# Mutational analysis of a nanobody designed against an HPt domain-containing protein

The target was an HPt domain-containing protein from *Flammeovirga*.

Target sequence: MLTDVDFDGLYDIADGDEEFLFSILLVIEKNLKEYPSEMTALLNNNAILEFGKKAHKLKSSTAYLGHQELEELLIFMEDALNHEKTELEEKLKQLTMLSEAVLVNIHKKIEELS

Starting nanobody, numbered sequentially along the chain: QVQLVESGGGLVQAGGSLRLSCAASGFIDVVYEDGWYRQAPGKQRELVAAIGILGRTNYADFVKGRFTISRGNAKNTVYLQMNSLSVEDTAVYYCATELVDDGDLALLLYWGQGTQVTVSS

The two are predicted to dock like this:
Amino acid sequence: MLTDVDFDGLYDIADGDEEFLFSILLVIEKNLKEYPSEMTALLNNNAILEFGKKAHKLKSSTAYLGHQELEELLIFMEDALNHEKTELEEKLKQLTMLSEAVLVNIHKKIEELS
Amino acid sequence: QVQLVESGGGLVQAGGSLRLSCAASGFIDVVYEDGWYRQAPGKQRELVAAIGILGRTNYADFVKGRFTISRGNAKNTVYLQMNSLSVEDTAVYYCATELVDDGDLALLLYWGQGTQVTVSS
């Protein structure tokens, strides 16, 4: 939870388009706010394949943040079929904490651009 | 499963005005850009006006000064105010929205079914 977000990757894919940069930051914000609780519900219902798909989608949308710890968690969780439920529950707690920390940086950047 | 529905088209005298509306429904991802396009018989579909998520607008050269694109307070409705209409504005008008995919951040384009605008002299 000490790793800062590196926005260089997002600036690169936006390629000077401020409208696009702002829109992808809003997607990332929405996903970090919503996916941990959605994944928790999926896990509680033993929907392991869908849990892995959600982890994959979150990994894809956050890939450009340069956040190694977040990426490692999501790699583990997208491979959910190969892990025990208790392991996934532990990683999900870590994801929730990291998502809250990353959201602070995302909110600051959104305010800068708006 | 985004659905876009245009309204406000019709028959109008040259020099008159119309206001087109586009209502979006269904699951709505983050919008990158909304736009109005038109297609006259025998012609290619062409941009009329666009508005980005930050509110920046872009107009085709032929419509600057006569038309105004805007977004409603609820963000699920986009308008095109069309003033000083001429017979050359006769076309089917389509709204379009570009959304950011929540996975790979790709832009996804959706179209409405269109509304007819007919300008009589």

All structures, and all judgments of whether a mutation strengthened, weakened or preserved binding, were computed rather than measured.

## 1. Y32A

The mutation Y32A, in the binder's CDR1, was computed to be strongly unfavorable relative to the starting design, which remained the reference. Tyr32 had hydrogen-bonded to target Asp17 and laid its ring against Asp17, Glu19 and Phe20. With alanine, the complex could not be modelled reliably, which suggested that the large side chain helped to seat the nanobody.

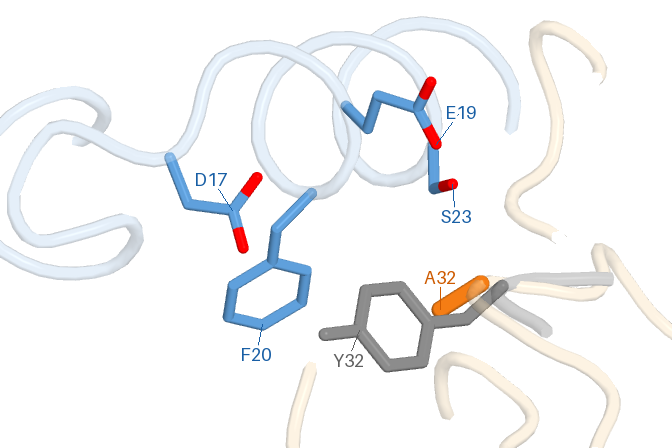
Y32A beside target Asp17, Glu19, Phe20 and Ser23, with the old side chain in gray, the new one in orange and target residues in blue. Only one of the repeated predictions is pictured each time, with dashes for its possible hydrogen bonds; a bond that most other predictions lack is treated as absent in the text.

## 2. G52K

In CDR2, G52K was computed to be favorable, and this design became the reference. Gly52 had only grazed target Glu19, whereas lysine lay against that residue and formed a salt bridge with target Asp17. Binder Arg56 lost its packing against Glu19 at the same time. A long, positively charged side chain probably suited this acidic patch because it could supply both surface contact and a complementary charge.

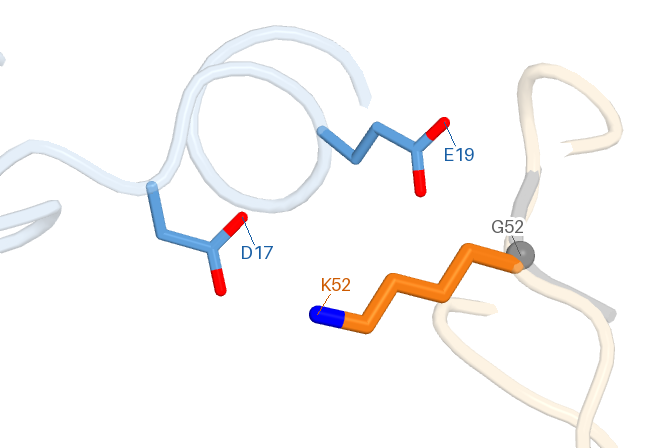
G52K with target Asp17 and Glu19.

## 3. V31Y

The CDR1 mutation V31Y was computed to be unfavorable and was not retained. Val31 had made marginal contact with target Ser23. Tyr31 gained a backbone hydrogen bond to that serine, while binder Ile53 ceased to pack against it. The ring acquired no packing partner of its own, but the contacts did not clearly explain the decline.

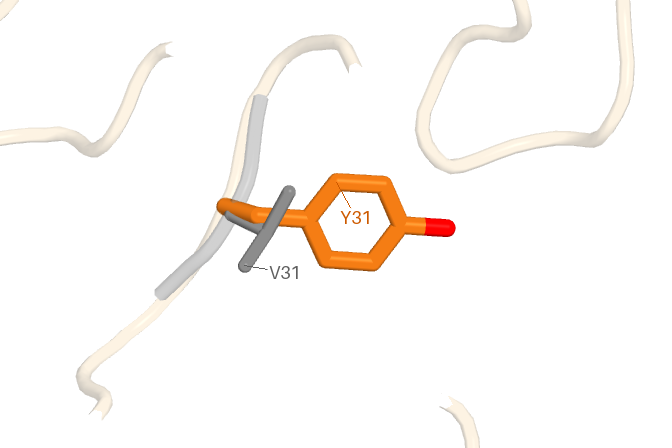
V31Y, with no target residue near enough to be drawn.

## 4. Y32F, E33A, K52R and L107P

Together, Y32F, E33A, K52R and L107P were computed to be unfavorable, leaving the reference unchanged. Phe32 kept its ring against target Glu19 and Phe20 and reached Ser23, but lost contact with Asp17. Arg52 formed salt bridges with both target Asp17 and Glu19, and Pro107 met target Phe20 as leucine had. Binder position 33 had no stable target contact in either form.

An additional salt bridge thus did not ensure a better design. Proline may have constrained CDR3, or the loss at Asp17 may have mattered, but these effects could not be separated.

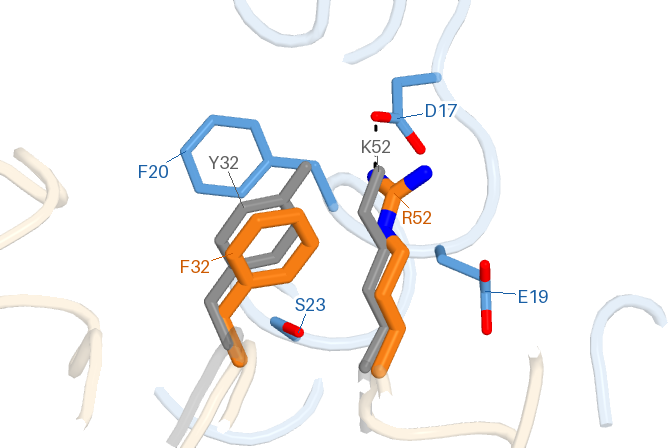
Y32F and K52R near target Asp17, Glu19, Phe20 and Ser23.

## 5. R56K, D101I and L105Q

The design carrying R56K, D101I and L105Q was computed to be strongly unfavorable and was discarded. Binder positions 56 and 101 had little or no target contact before or after. Leu105, in CDR3, had nestled among target Ile24, Val27, Ser61 and Tyr64. Glutamine retained Ile24 and Tyr64 and hydrogen-bonded to the target backbone at Ser60 and Ser61, but no longer packed against Val27.

Nearby, binder Gly103 lost its backbone bond to target Ser61, and binder Asp102 exchanged its backbone bond to target Asn31 for another hydrogen bond to that residue. A salt bridge also appeared between binder Asp29 and target Lys30. Placing a polar amide in a largely hydrophobic site was a plausible cause of the decline, although it was not tested alone.

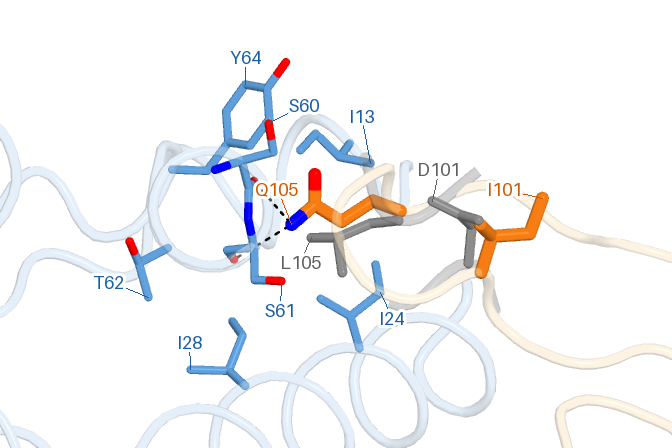
L105Q and D101I, with target residues including Ile24, Ser60, Ser61 and Tyr64.

## 6. Y32K, G103S, L105N and L107W

Combining Y32K, G103S, L105N and L107W was computed to be highly unfavorable, and none was kept. No dependable bound arrangement emerged, so only the former contacts could be interpreted. The mutations replaced both Tyr32 and Leu107, the binder's partners for target Phe20, made position 105 polar, and altered the glycine bonded to target Ser61. Several parts of the interface may therefore have been disturbed at once.

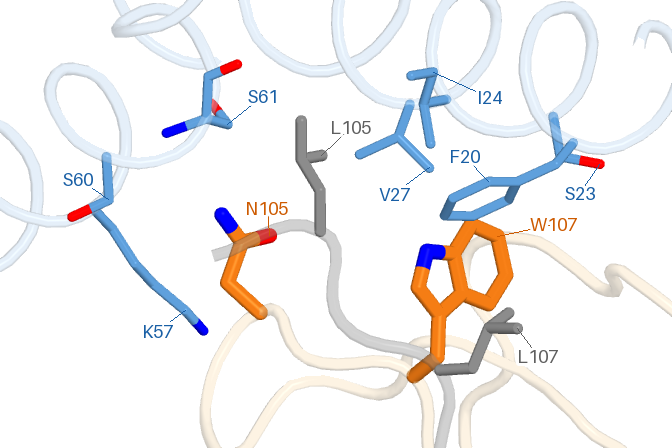
L105N and L107W laid onto the earlier design's pose, near target Phe20, Ile24, Val27 and Ser61.

## 7. L54D, D101S, D102E and L105I

The set L54D, D101S, D102E and L105I was computed to be strongly unfavorable, and the reference stood. The variant could not be placed on the target with confidence. Previously, Leu54 had rested on target Glu19 and Phe22, Asp101 had brushed target Val27, and Asp102 had engaged target Asn31 and Lys57. Aspartate at position 54 could have both removed hydrophobic contact and repelled Glu19, while isoleucine may have fitted the Leu105 site poorly. Neither explanation was isolated.

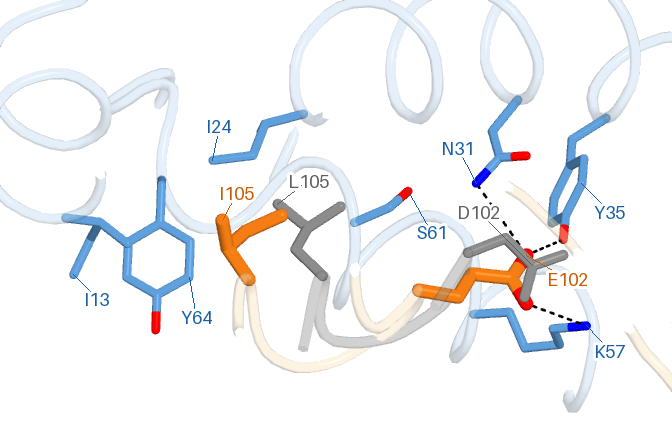
L105I and D102E, with target residues including Ile24, Asn31, Tyr35, Lys57 and Tyr64.

## 8. I28T, V31L, D102E and G103E

As a group, I28T, V31L, D102E and G103E were computed to be favorable, and all four joined G52K in the reference. In CDR3, Glu102 kept the backbone hydrogen bond to target Asn31 and bonded to target Tyr35 in place of the salt bridge with Lys57. Glu103 lay along target Lys57 while preserving the backbone-to-backbone bond with Ser61.

In CDR1, Thr28 came into slight contact with target Lys30, and Leu31 gained a backbone hydrogen bond to target Ser23, against which binder Ile53 and Val100 no longer packed. The same bond had appeared with the unfavorable V31Y, so it was probably insufficient by itself. The longer CDR3 side chains offered a plausible explanation, but the gain could be assigned only to the group.

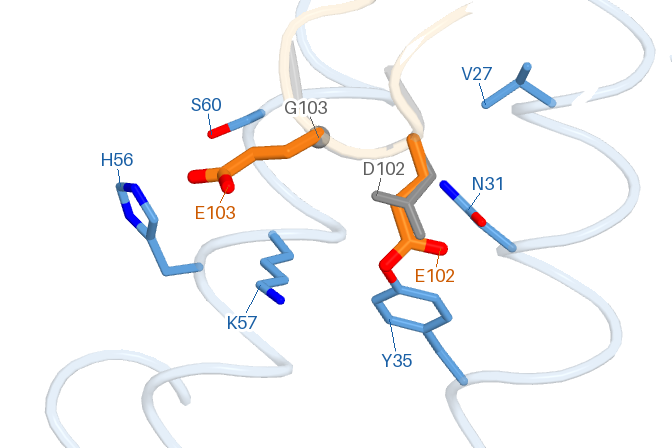
D102E and G103E beside target Asn31, Tyr35, His56 and Lys57.

## 9. V30Y, Y32V and L107V

Against the new reference, V30Y, Y32V and L107V were computed to be strongly unfavorable and were dropped. Val30 had sat on the target helix at Ser23, Leu26 and Val27. Tyrosine kept only Val27 of these and reached target Lys30, to which it hydrogen-bonded. Val32 and Val107 both touched target Phe20, but position 32 lost Asp17 and Glu19.

Although binder Val100 regained target Ser23, CDR3 lost its hydrogen bonds to target Tyr35 and Ser61. These more distant losses suggested a shift in how the whole nanobody was seated.

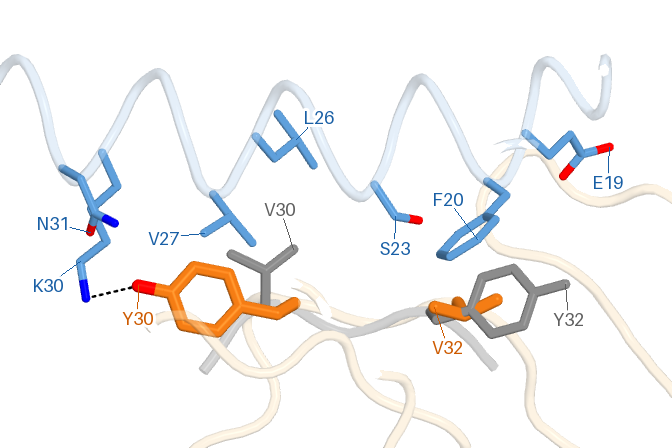
V30Y and Y32V, with target residues including Phe20, Ser23, Leu26, Val27 and Lys30.

## 10. K52S

On its own, K52S was computed to be unfavorable, so lysine was retained. Serine still contacted target Glu19 and hydrogen-bonded to it, but the salt bridge with target Asp17 disappeared, as did the backbone bonds from binder Ile53 and Leu54 to Glu19. Together with G52K, this implied that the reach and charge of lysine helped to hold CDR2 against the acidic patch.

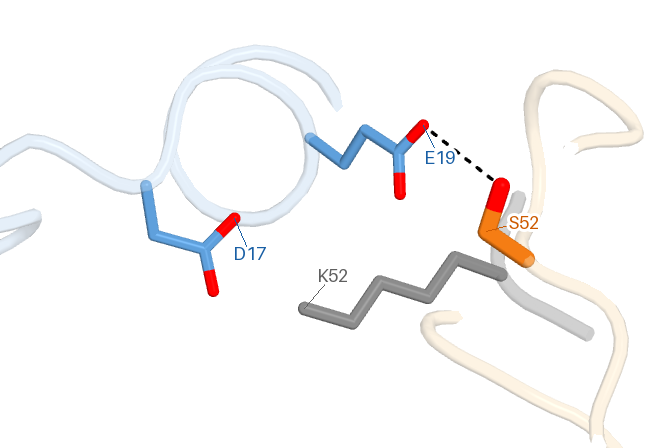
K52S next to target Asp17 and Glu19.

## 11. V30F

The single mutation V30F was computed to be highly unfavorable and was not adopted. Like tyrosine in design 9, phenylalanine contacted target Val27 and Lys30 at the expense of Ser23 and Leu26, while binder Val100 again picked up Ser23. An aromatic ring at position 30 was thus enough to cause a large predicted loss, probably because it was too bulky to sit where valine had.

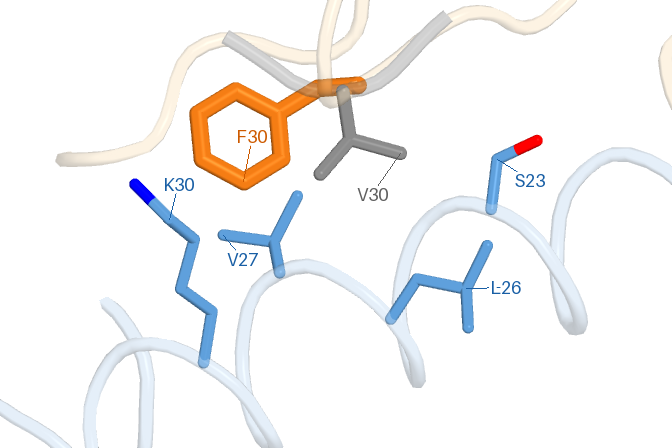
V30F beside target Ser23, Leu26, Val27 and Lys30.

## 12. L31V, Y32F, R56S and E102D

The combination of L31V, Y32F, R56S and E102D was computed to be roughly neutral and did not replace the reference. Phe32 lacked the hydrogen bond to target Asp17 but packed across Asp17, Glu19, Phe20 and Ser23. Ser56 made a hydrogen bond to target Glu19, where Arg56 had formed a salt bridge in the reference. Val31 lost the bond to target Ser23, and Asp102 the bond to target Tyr35.

Binder Ile53 also lost its backbone bond to Glu19, although it and binder Val100 gained packing against Ser23. These polar contacts were evidently either inexpensive to lose or offset by other changes.

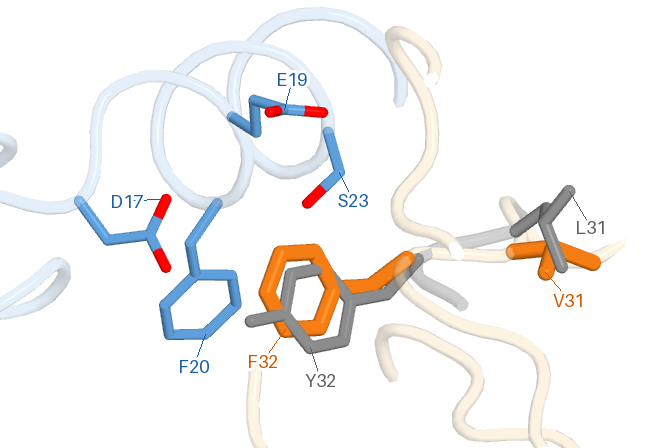
Y32F and L31V with target Asp17, Glu19, Phe20 and Ser23.

## 13. L54I, G55A, L105D and L107I

Introducing L54I, G55A, L105D and L107I was computed to be strongly unfavorable, and the reference was kept. No reliable complex was obtained. Leu54 had contacted target Glu19 and Phe22, Gly55 had lain at the edge of Glu19, and Leu107 had met target Phe20. The most drastic chemical change put a carboxylate where Leu105 had faced target Ile24, Val27 and Tyr64. Burying a charge there would be expected to be costly, though the other mutations may have contributed.

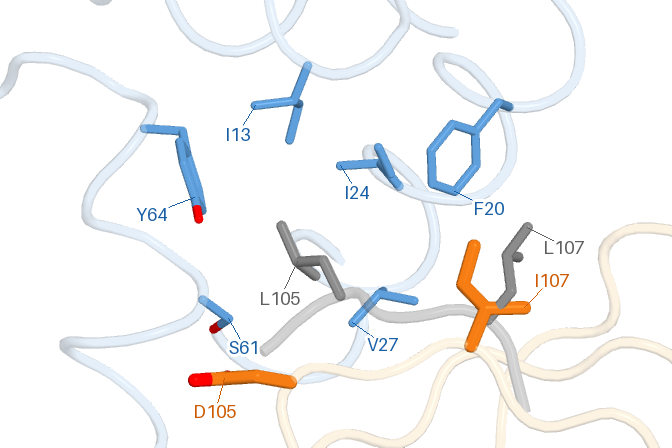
L105D and L107I superimposed on the earlier design's pose, near target Phe20, Ile24, Val27 and Tyr64.

## 14. V30I, Y32F and R56S

The design with V30I, Y32F and R56S was computed to be favorable and became the reference. Unlike the aromatic residues, Ile30 preserved the contacts with target Ser23, Leu26 and Val27. Phe32 covered target Asp17, Glu19 and Phe20 without tyrosine's hydrogen bond. Ser56 replaced the salt bridge to target Glu19 with a hydrogen bond, and a backbone bond to that glutamate passed from binder Ile53 to Gly55.

Since Y32F and R56S had also occurred in the neutral design 12, a snugger fit of isoleucine was one possible explanation. However, that design also carried two reversions that could have masked a benefit, so V30I could not be credited alone.

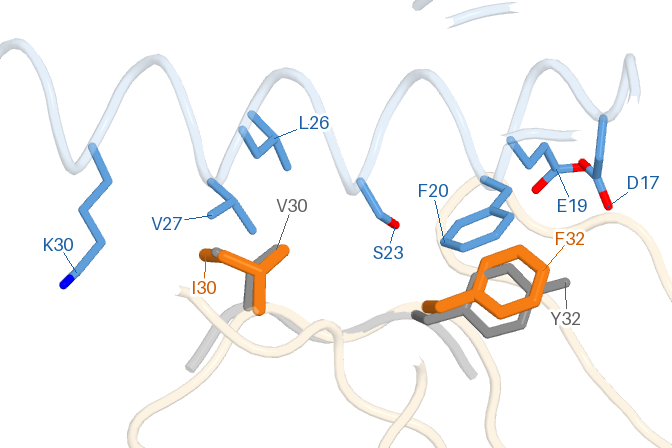
Y32F and V30I, with target residues including Asp17, Phe20, Ser23, Leu26 and Val27.

## 15. E103Y

In CDR3, E103Y was computed to be unfavorable, and glutamate stayed. Tyrosine maintained the packing against target Lys57 and the backbone bond with Ser61, but lost a hydrogen bond that Glu103 made to target His56 in the current reference. That bond, perhaps with the negative charge near Lys57, appeared to be worth more than a larger side chain.

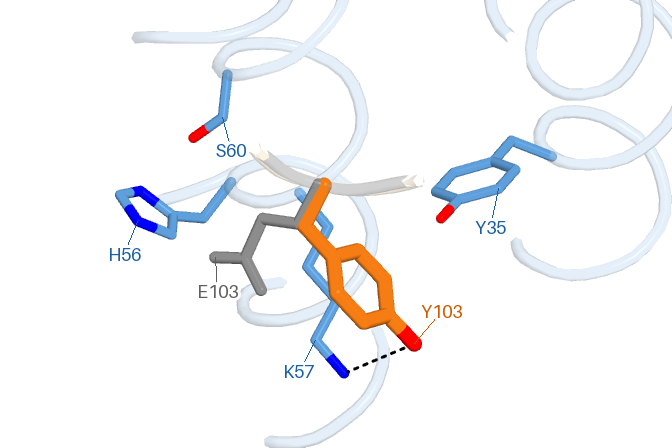
E103Y among target Tyr35, His56, Lys57 and Ser60.

## 16. F32Y, S56T and E102D

Taken together, F32Y, S56T and E102D were computed to be unfavorable and were not carried forward. Tyr32 restored the hydrogen bond to target Asp17, Thr56 kept the bond to target Glu19, and Asp102 traded target Tyr35 for a salt bridge with Lys57. Meanwhile, binder Gly55 lost its backbone bond to Glu19, and binder Leu105 lost contact with target Ser61. Small losses of fit in both loops may have outweighed the recovered polar interactions.

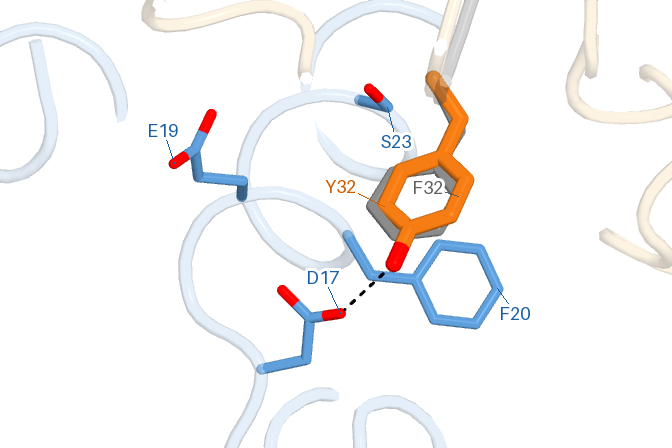
F32Y near target Asp17, Glu19, Phe20 and Ser23.

## 17. F32R, S56T, D101E and E103L

The mutations F32R, S56T, D101E and E103L were jointly computed to be strongly unfavorable and were discarded. Arg32 formed a salt bridge with target Asp17 and touched Phe20, but no longer packed against Glu19. Leu103 remained against target Lys57 without the bonds to His56 and Ser61, and binder Leu105 also lost Ser61. Thr56 still bonded to target Glu19, while Glu101 made no lasting target contact. Removal of the aromatic ring and loosening of CDR3 were both likely contributors.

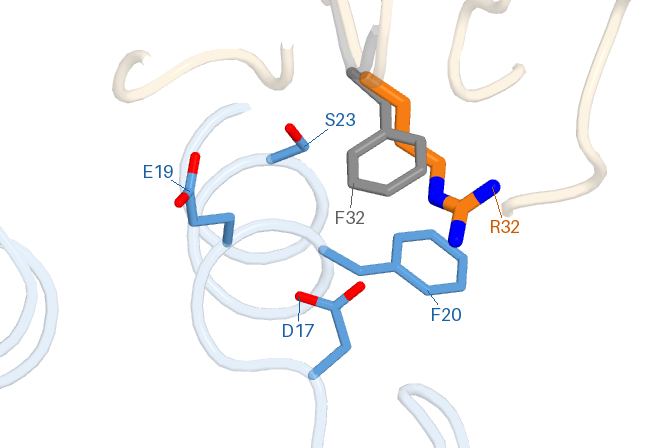
F32R with target Asp17, Glu19, Phe20 and Ser23.

## The final design and the target's preferences

Design 14 was the best overall, carrying I28T, V30I, V31L, Y32F, G52K, R56S, D102E and G103E. It was computed to be far more favorable than the starting nanobody, and its interface was predicted with confidence.

Final sequence: QVQLVESGGGLVQAGGSLRLSCAASGFTDILFEDGWYRQAPGKQRELVAAIKILGSTNYADFVKGRFTISRGNAKNTVYLQMNSLSVEDTAVYYCATELVDEEDLALLLYWGQGTQVTVSS

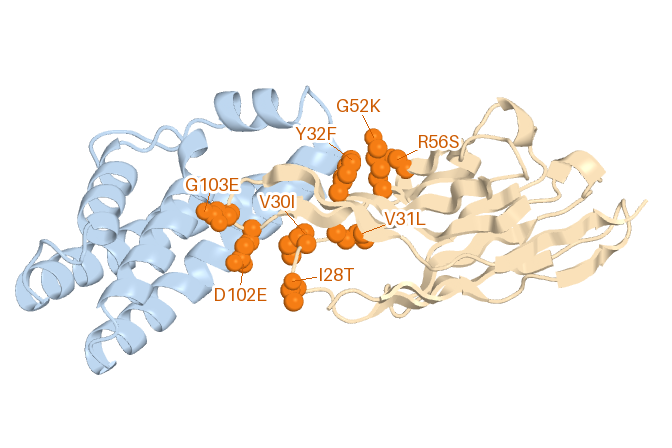
The final complex, with the target in pale blue, the binder in pale orange and side chains that differ from the start as orange spheres.

In CDR1, the predictions favored a compact, branched hydrophobic residue at position 30, against target Ser23, Leu26 and Val27. At position 32 they favored an aromatic ring over target Asp17, Glu19 and Phe20, with the tyrosine hydroxyl apparently dispensable. In CDR2, they favored Lys52 opposite target Asp17. The best design also had Ile53 and Leu54 against target Phe22, with Ser56 and the loop backbone hydrogen-bonding to target Glu19.

In CDR3, the predictions favored glutamate at position 103, beside target His56 and Lys57, and less certainly at 102, beside target Asn31 and Tyr35. Val100 and Leu107 covered target Phe20, while Leu105 occupied the site formed by target Ile13, Ile24, Val27, Ser61 and Tyr64. Every design that replaced Leu105 was strongly unfavorable, although each carried other mutations.

The predictions argued against aromatic bulk at binder position 30, tyrosine at 31 or 103, removal of the ring at 32, a short neutral residue at 52 and, more tentatively, polar residues at 105. Overall, they favored added hydrogen bonds and salt bridges only where the hydrophobic fit at positions 30, 32 and 105 was preserved.